A binder for this porin from Kaistia has to grip a surface made largely of β-strands, where hydrophobic side chains alternate with glycines and alanines and the bordering loops carry polar groups. The backbone hydrogen bonds of a sheet are mostly spoken for, so the chemical problem is to fit side chains against a shallow, uneven face without stranding polar atoms away from water. The structures described here are predicted, and every binding outcome is computed from them rather than measured.

The target sequence is MKISAIGAATLVAASALAMPAPARAAIEYVRVCNSFGVGYQYIPGTDTCVKVATGETAKNTENGPVFGKTELASRVDQAFDAINEANEGVAVMSSLPVPIIEKDHNFALAGNFAQFDSDGAFGLAGAFRVNSHLTFNGGLAVGADQGKVGGRVGFNLSW

The starting design, a 94-residue minibinder, is SRETIKEIVEILKEMKRISSSGSPESQQVLQGMERKVIKLLEALVDDDDDEESRILRSILSFLRSVSRKNRSISDAALELFEAVFEILLASSSS

In the starting model, the binder's third helix lays Ile55, Ser58, Ile59, Ser61, Phe62 and Val66 across the site, and its fourth helix adds Ala77, Leu80, Phe81 and Val84. Binder residues Lys69 and Arg71 reach the target's loops. Each trial introduces mutations into the best design so far, the incumbent, and is judged against it.

The first trial is L80Q + F81W, and the predicted verdict is greatly reduced binding. Both original binder residues lie against the target's Phe122, and Leu80 also meets its Leu124. The variant cannot be placed reliably, so its contacts are unknown. A polar amide on this greasy patch could be responsible, as could the bulkier indole beside it.

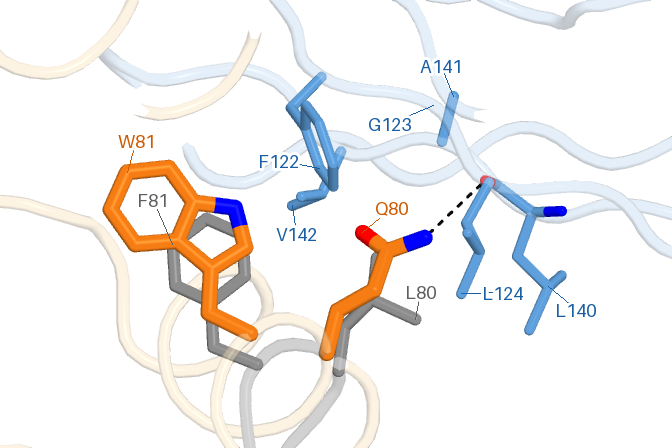
L80Q + F81W near target Phe122, Leu124 and Val142, with old side chains in gray, new ones in orange and target residues in blue. Dashes in these pictures mark polar contacts in a single prediction; some don't hold up in repeat predictions, and the text doesn't count them.

F62L + L80Y + F81L leaves the modelled hold on the target far looser, again without a dependable binding geometry. In the incumbent, the binder's Phe62 spans target Phe113, Ala121, Phe122 and the stretch from Val142 to Ala144. Leucine may cover that surface poorly, while tyrosine adds bulk and a hydroxyl at position 80, but the effects cannot be separated.

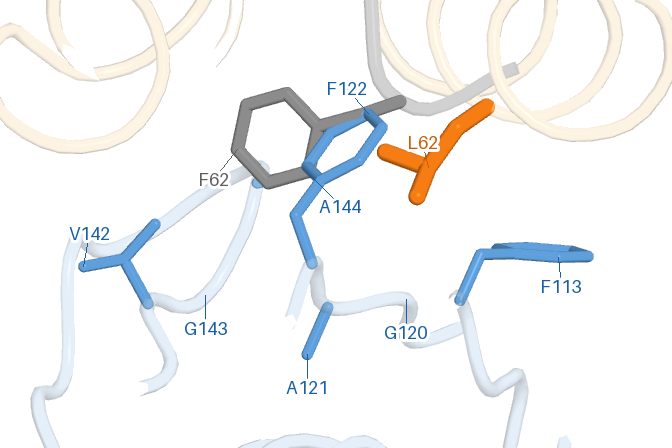
F62L among target Phe113, Phe122, Val142 and Ala144.

With S58E + L80Y, the binder is predicted to bind much less tightly, and its placement is uncertain. The binder's small Ser58 sits against target Asn112, Phe113 and Phe122. A carboxylate there would probably lose water without gaining a counter-charge, although the tyrosine is an equally possible culprit.

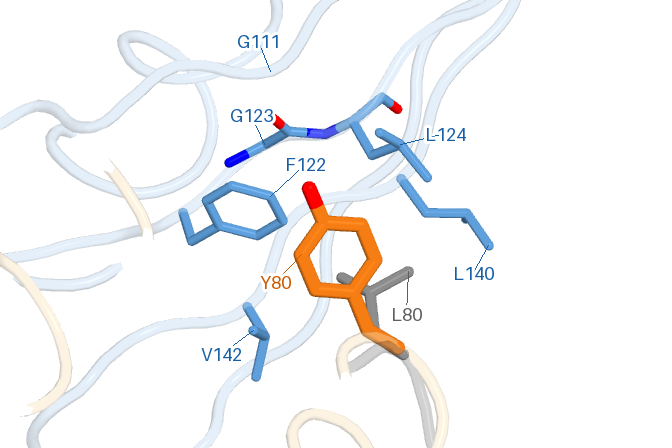
L80Y laid onto the earlier design's pose, near target Phe122, Leu124 and Leu140.

For E51R + S58R, the computed binding outlook is strongly negative. The binder's Glu51 only grazes target Leu109, whereas Arg51 forms a salt bridge with target Glu102. Arg58 keeps the serine's neighbours, but the binder's Ile55 loses target Ala110. A long, charged residue at 58 may disturb the fit by more than a peripheral ion pair can repay.

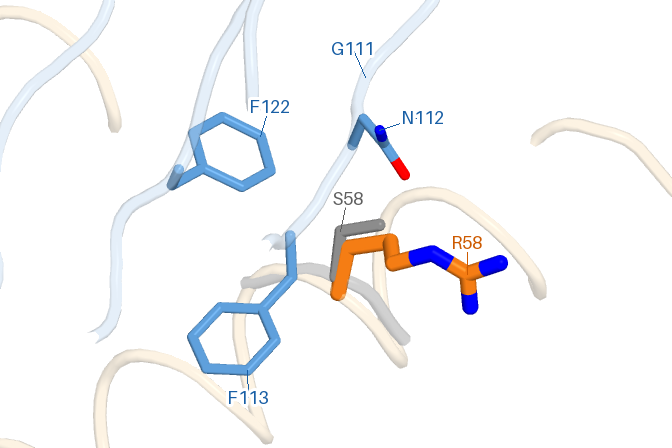
S58R beside target Asn112, Phe113 and Phe122.

I55V + F62W + L80F brings a large decrease in predicted binding and no trustworthy arrangement of the complex. Valine shortens the binder side chain that meets target Leu109 and Ala110, while the other mutations enlarge central residues. All remain hydrophobic, which suggests that shape matters here as well as greasiness.

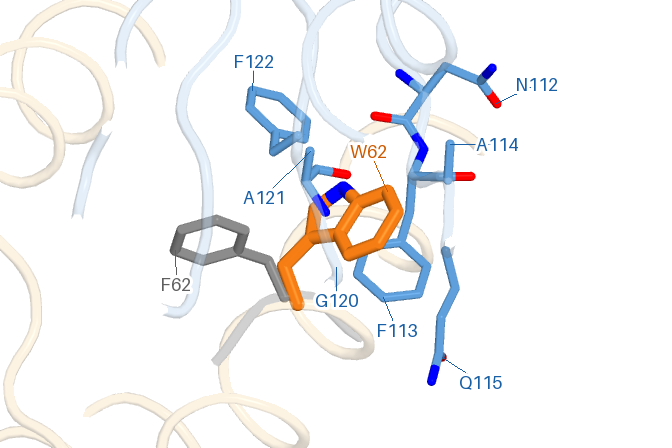
F62W laid onto the earlier design's pose, near target Phe113, Ala121 and Phe122.

The predicted verdict on S65F + V84S is improved binding. The binder's Ser65 only brushes target Phe113 and Ala144, but Phe65 rests on both and extends to Gln115, Asp119 and Gly120. Ser84 largely gives up the valine's contact with target Leu124. Meanwhile the binder's Ile55 reaches Leu124, and its Leu80 gains target Leu140 and Ala141. Filling space at 65 plausibly helps, and a smaller residue at 84 may let the helix settle closer. Both mutations are carried forward.

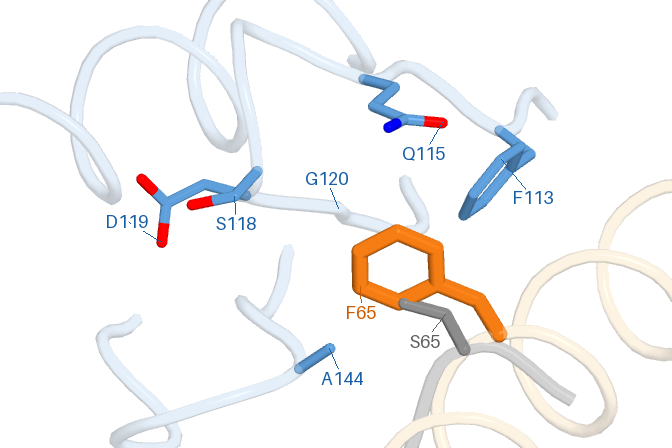
S65F near target Phe113, Gln115, Asp119, Gly120 and Ala144.

R54M + L80E + I87V is expected to loosen the hold greatly. Binder position 54 still skims target Gly111, and position 87 still meets target Leu109. The conspicuous change is that Glu80 loses target Leu124 and Leu140 while remaining against Phe122, Ala141 and Val142. A charge in these nonpolar surroundings is the likeliest cause, though it is not tested alone.

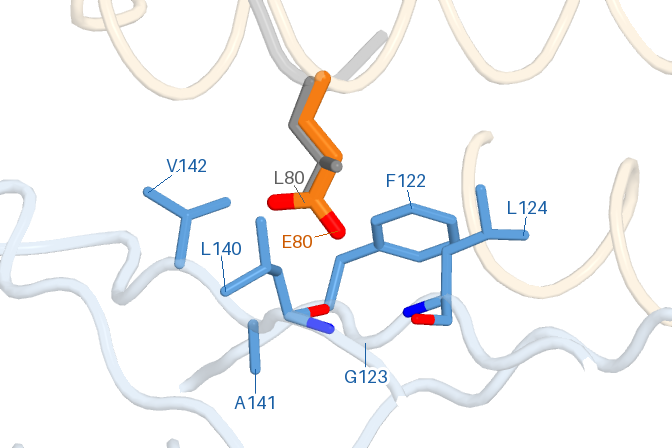
L80E among target Phe122, Leu124, Leu140 and Val142.

With F65L + R71L + I87L, the modelled binder holds the target more tightly. Leu65 keeps only target Phe113 and Gly120 from the phenylalanine's footprint. Leu71 stays against target Asp145 but forfeits the arginine's salt bridge, Leu87 remains on target Leu109, and the binder's Ser84 now sits against target Leu124. These contacts do not readily explain the gain. All three leucines pass into the new incumbent.

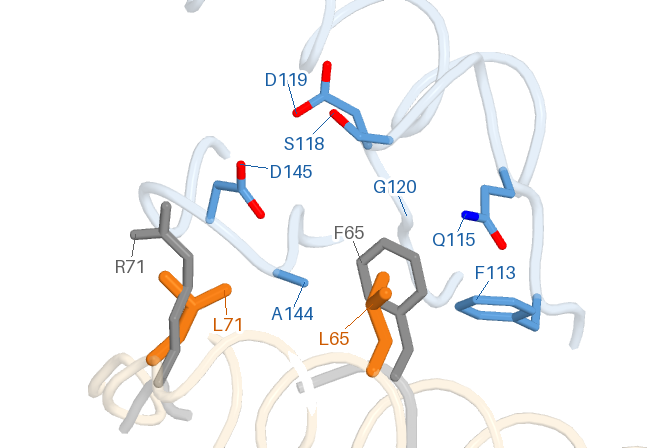
F65L + R71L near target Phe113, Gly120 and Asp145.

The predicted outlook for E51W + I55Q + S61M is much weaker binding. Trp51 makes fuller contact with target Leu109, and Met61 meets target Phe113 as the serine does. Gln55, however, abandons the isoleucine's place on Leu109 and Ala110 and only grazes target Phe122 and Leu124, while the binder's Ser84 loses Leu124. Added bulk at the edge apparently cannot replace the hydrophobic fit at 55.

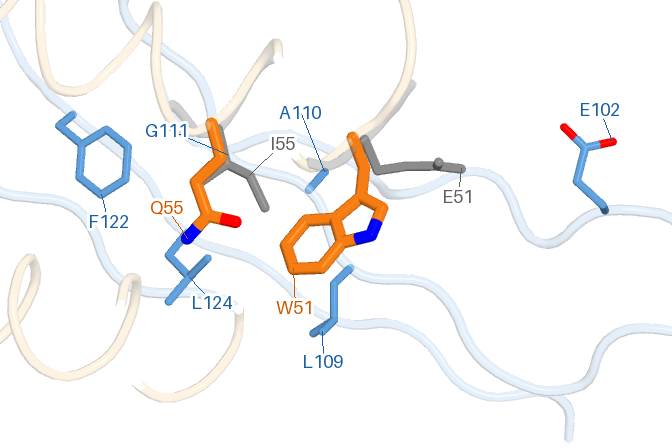
I55Q + E51W near target Leu109, Ala110, Phe122 and Leu124.

Computed binding falls sharply with K69I + L71Y, and the variant finds no reliable position. In the incumbent, the binder's Lys69 donates a hydrogen bond to the backbone of target Ser118 and pairs with target Asp145. Isoleucine can do neither, so the loops may lose their polar anchor. The tyrosine, replacing a leucine against Asp145, could also contribute.

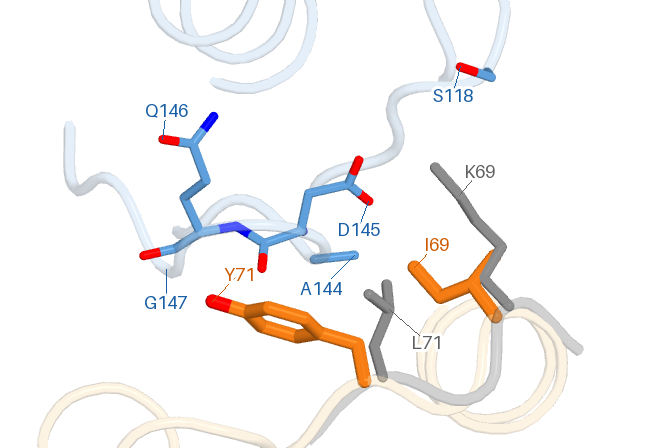
K69I + L71Y laid onto the earlier design's pose, near target Ser118 and Asp145.

On L80F + S84V, the verdict is a large predicted loss, with no credible complex to inspect. The binder's Leu80 nestles among target Phe122, Leu124, Leu140, Ala141 and Val142, and Ser84 lies one helical turn away. Valine at 84 is compatible with the starting interface, so suspicion falls on the rigid ring at 80 or on crowding by the pair.

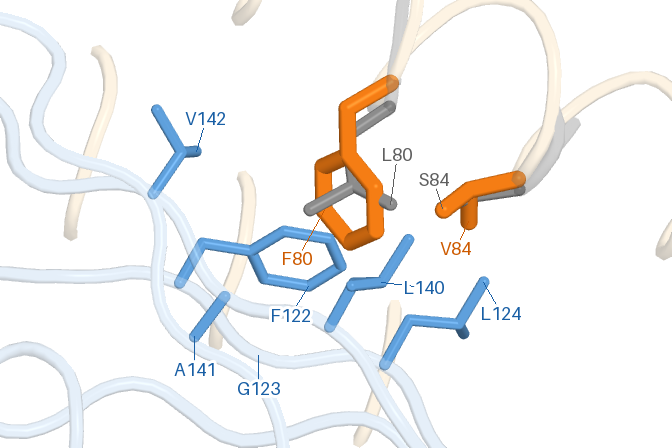
L80F + S84V laid onto the earlier design's pose, near target Phe122, Leu124 and Leu140.

L65F + F81L leaves the predicted hold about as it was, and the incumbent stays. Phe65 recovers target Gln115, Asp119 and Ala144, and Leu81 keeps target Phe122. The binder's Ser58 shifts its hydrogen bond from the backbone of target Phe113 to that of Gly111, its Leu71 gains Ala144, and its Phe62 loses Val142. Leucine thus seems tolerable at 81, which points to F62L or L80Y in the second trial.

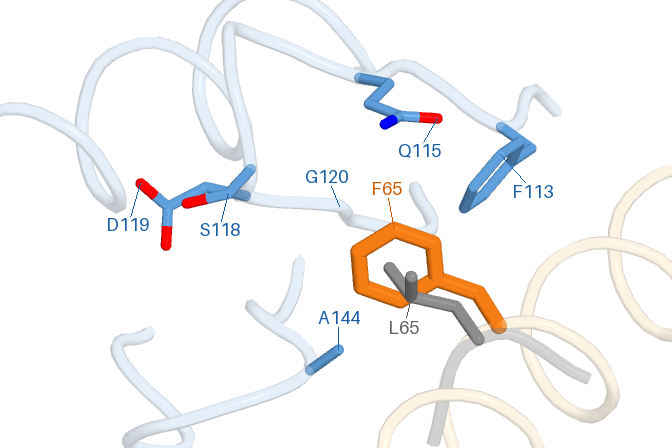
L65F near target Phe113, Gln115, Asp119 and Ala144.

With L65F + V66Q + A76N, the binder is expected to bind about as tightly, and the mutations are not kept. Phe65 again spreads more widely. Gln66 retains the valine's contact with target Ala144 and hydrogen-bonds to its backbone. Asn76, replacing a barely engaged alanine, bonds to the backbone of target Gly147 and meets Val149. However, the binder's Ser58 again switches partners and its Lys69 loses the salt bridge to Asp145, so gains and losses may cancel.

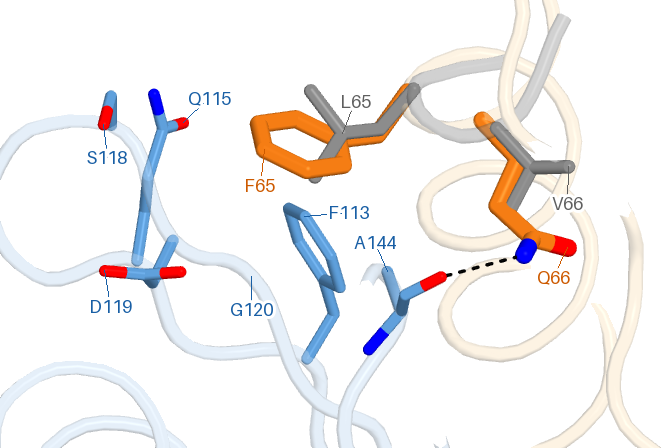
L65F + V66Q near target Phe113, Gln115 and Ala144.

For S61W + F81E + S84V, the modelled outlook is strongly negative and the binding geometry unresolved. Tryptophan greatly enlarges the binder residue next to target Phe113, valine returns beside target Leu124, and glutamate replaces the ring against target Phe122. That charge is a plausible liability, but steric crowding cannot be excluded.

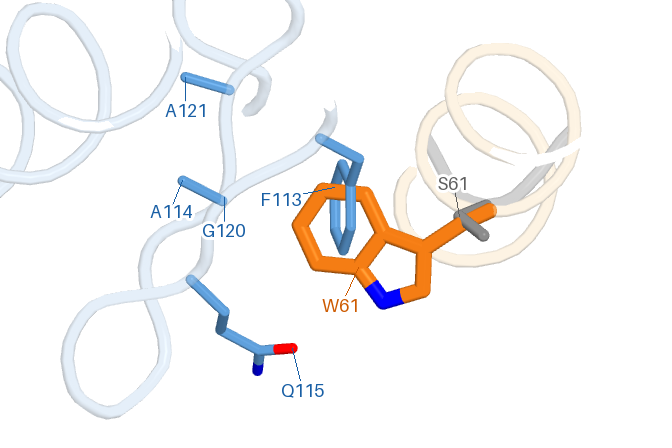
S61W laid onto the earlier design's pose, near target Phe113 and Gln115.

I55Q + S58L + L65H produces a steep decrease in predicted binding. His65 keeps the leucine's contacts and adds a hydrogen bond to the backbone of target Gly120. Yet Gln55 again leaves target Leu109 and Ala110, and Leu58 loses both target Phe122 and the serine's hydrogen bond to Phe113. The binder's Phe62 and Leu80 lose target Val142, and Leu80 also loses Ala141, suggesting that the disturbance spreads through the centre.

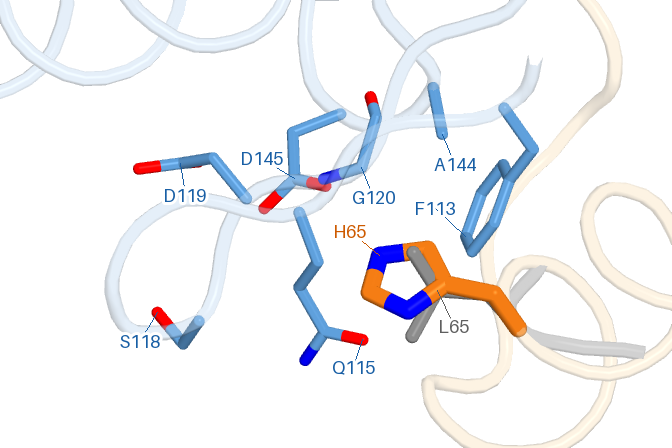
L65H near target Phe113 and Gly120.

The computed verdict on I59M + S61Q is essentially unchanged binding, so the incumbent stands. Met59 takes over the isoleucine's contact with target Phe122, and Gln61 the serine's with target Phe113. The binder's Leu65 gains target Ala144 while its Leu80 loses Leu124. Both mutated positions seem to have room for a flexible side chain.

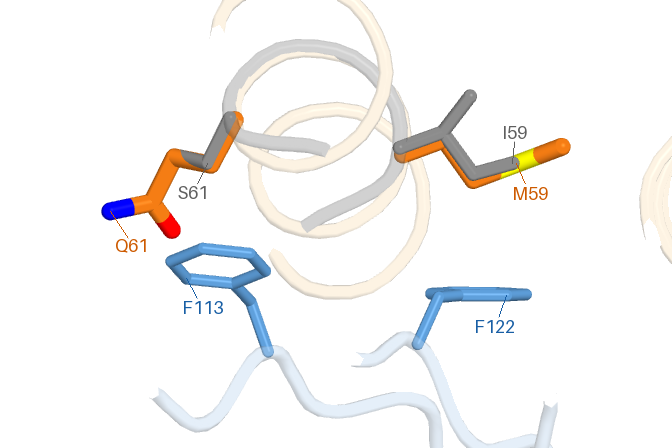
I59M + S61Q beside target Phe113 and Phe122.

E51S + F81E leaves the predicted hold far looser, with no reliable placement. The binder's Glu51 hardly engages target Leu109, so the more probable cause is again a carboxylate in place of Phe81, facing the ring of target Phe122.

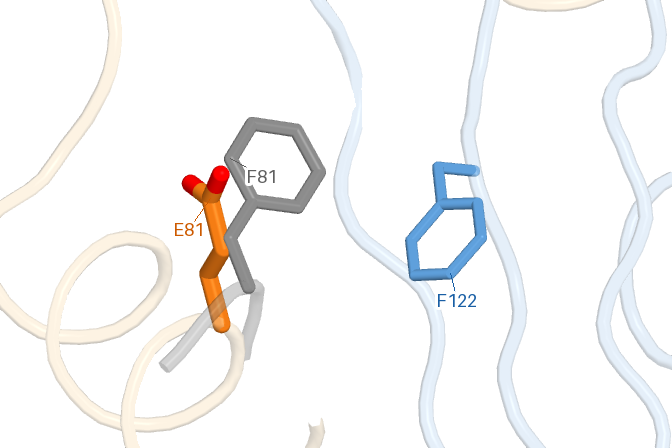
F81E laid onto the earlier design's pose, beside target Phe122.

With L65K + S74Q + F81M, the binder is predicted to bind much less tightly and cannot be positioned with confidence. Lysine brings a charge where Leu65 meets target Phe113 and Gly120, glutamine lengthens a loop residue that skims target Val142 and Gly147, and methionine replaces the ring against target Phe122. Since leucine is tolerated at 81, the lysine is a reasonable suspect, though an unproven one.

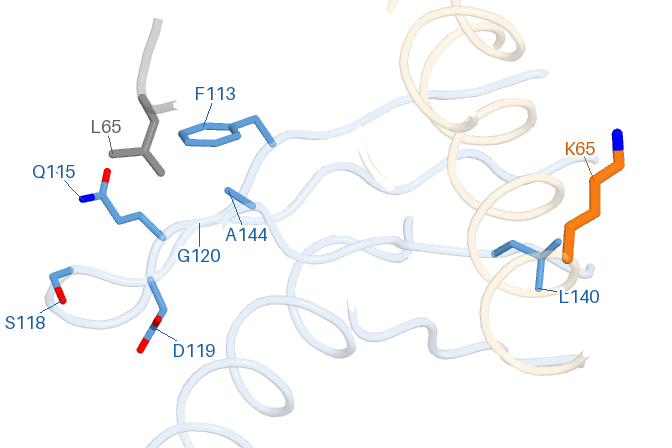
L65K laid onto the earlier design's pose, near target Phe113 and Gly120.

The best design overall is the one reached with F65L + R71L + I87L. It differs from the start by S65L + R71L + V84S + I87L, is predicted to bind better, and has a confidently modelled interface.

Its sequence is SRETIKEIVEILKEMKRISSSGSPESQQVLQGMERKVIKLLEALVDDDDDEESRILRSILSFLRLVSRKNLSISDAALELFEASFELLLASSSS

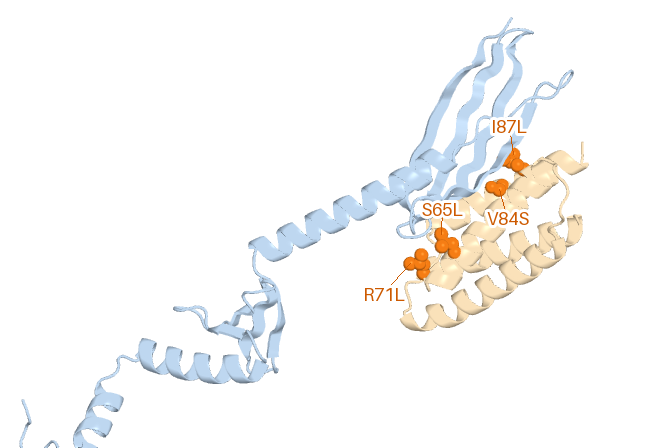
The whole final complex, with the target in pale blue, the binder in pale orange and side chains that differ from the start as orange spheres.

The predictions favor a closely fitted hydrophobic centre over the target's Phe113, Phe122, Leu124 and Val142, carried by the binder's Phe62 and Leu80. Every variant altering either residue fares far worse, although each includes other mutations. Around that centre, the models favor isoleucine at binder position 55 against target Leu109 and Ala110, a small serine at 58, leucine or phenylalanine at 65 and 81, and lysine at 69 to engage target Ser118 and Asp145. Ser84, Leu71 and Leu87 accompany the predicted improvements without individual proof, while positions 59, 61 and 66 accept some variation.

The computed results argue against charges at binder positions 58, 65, 80 and 81, glutamine at 55, and larger side chains at 58, 62 and 80. New hydrogen bonds and salt bridges at the rim bring no net predicted gain in the combinations tried, so the fit against the strands is the feature to protect.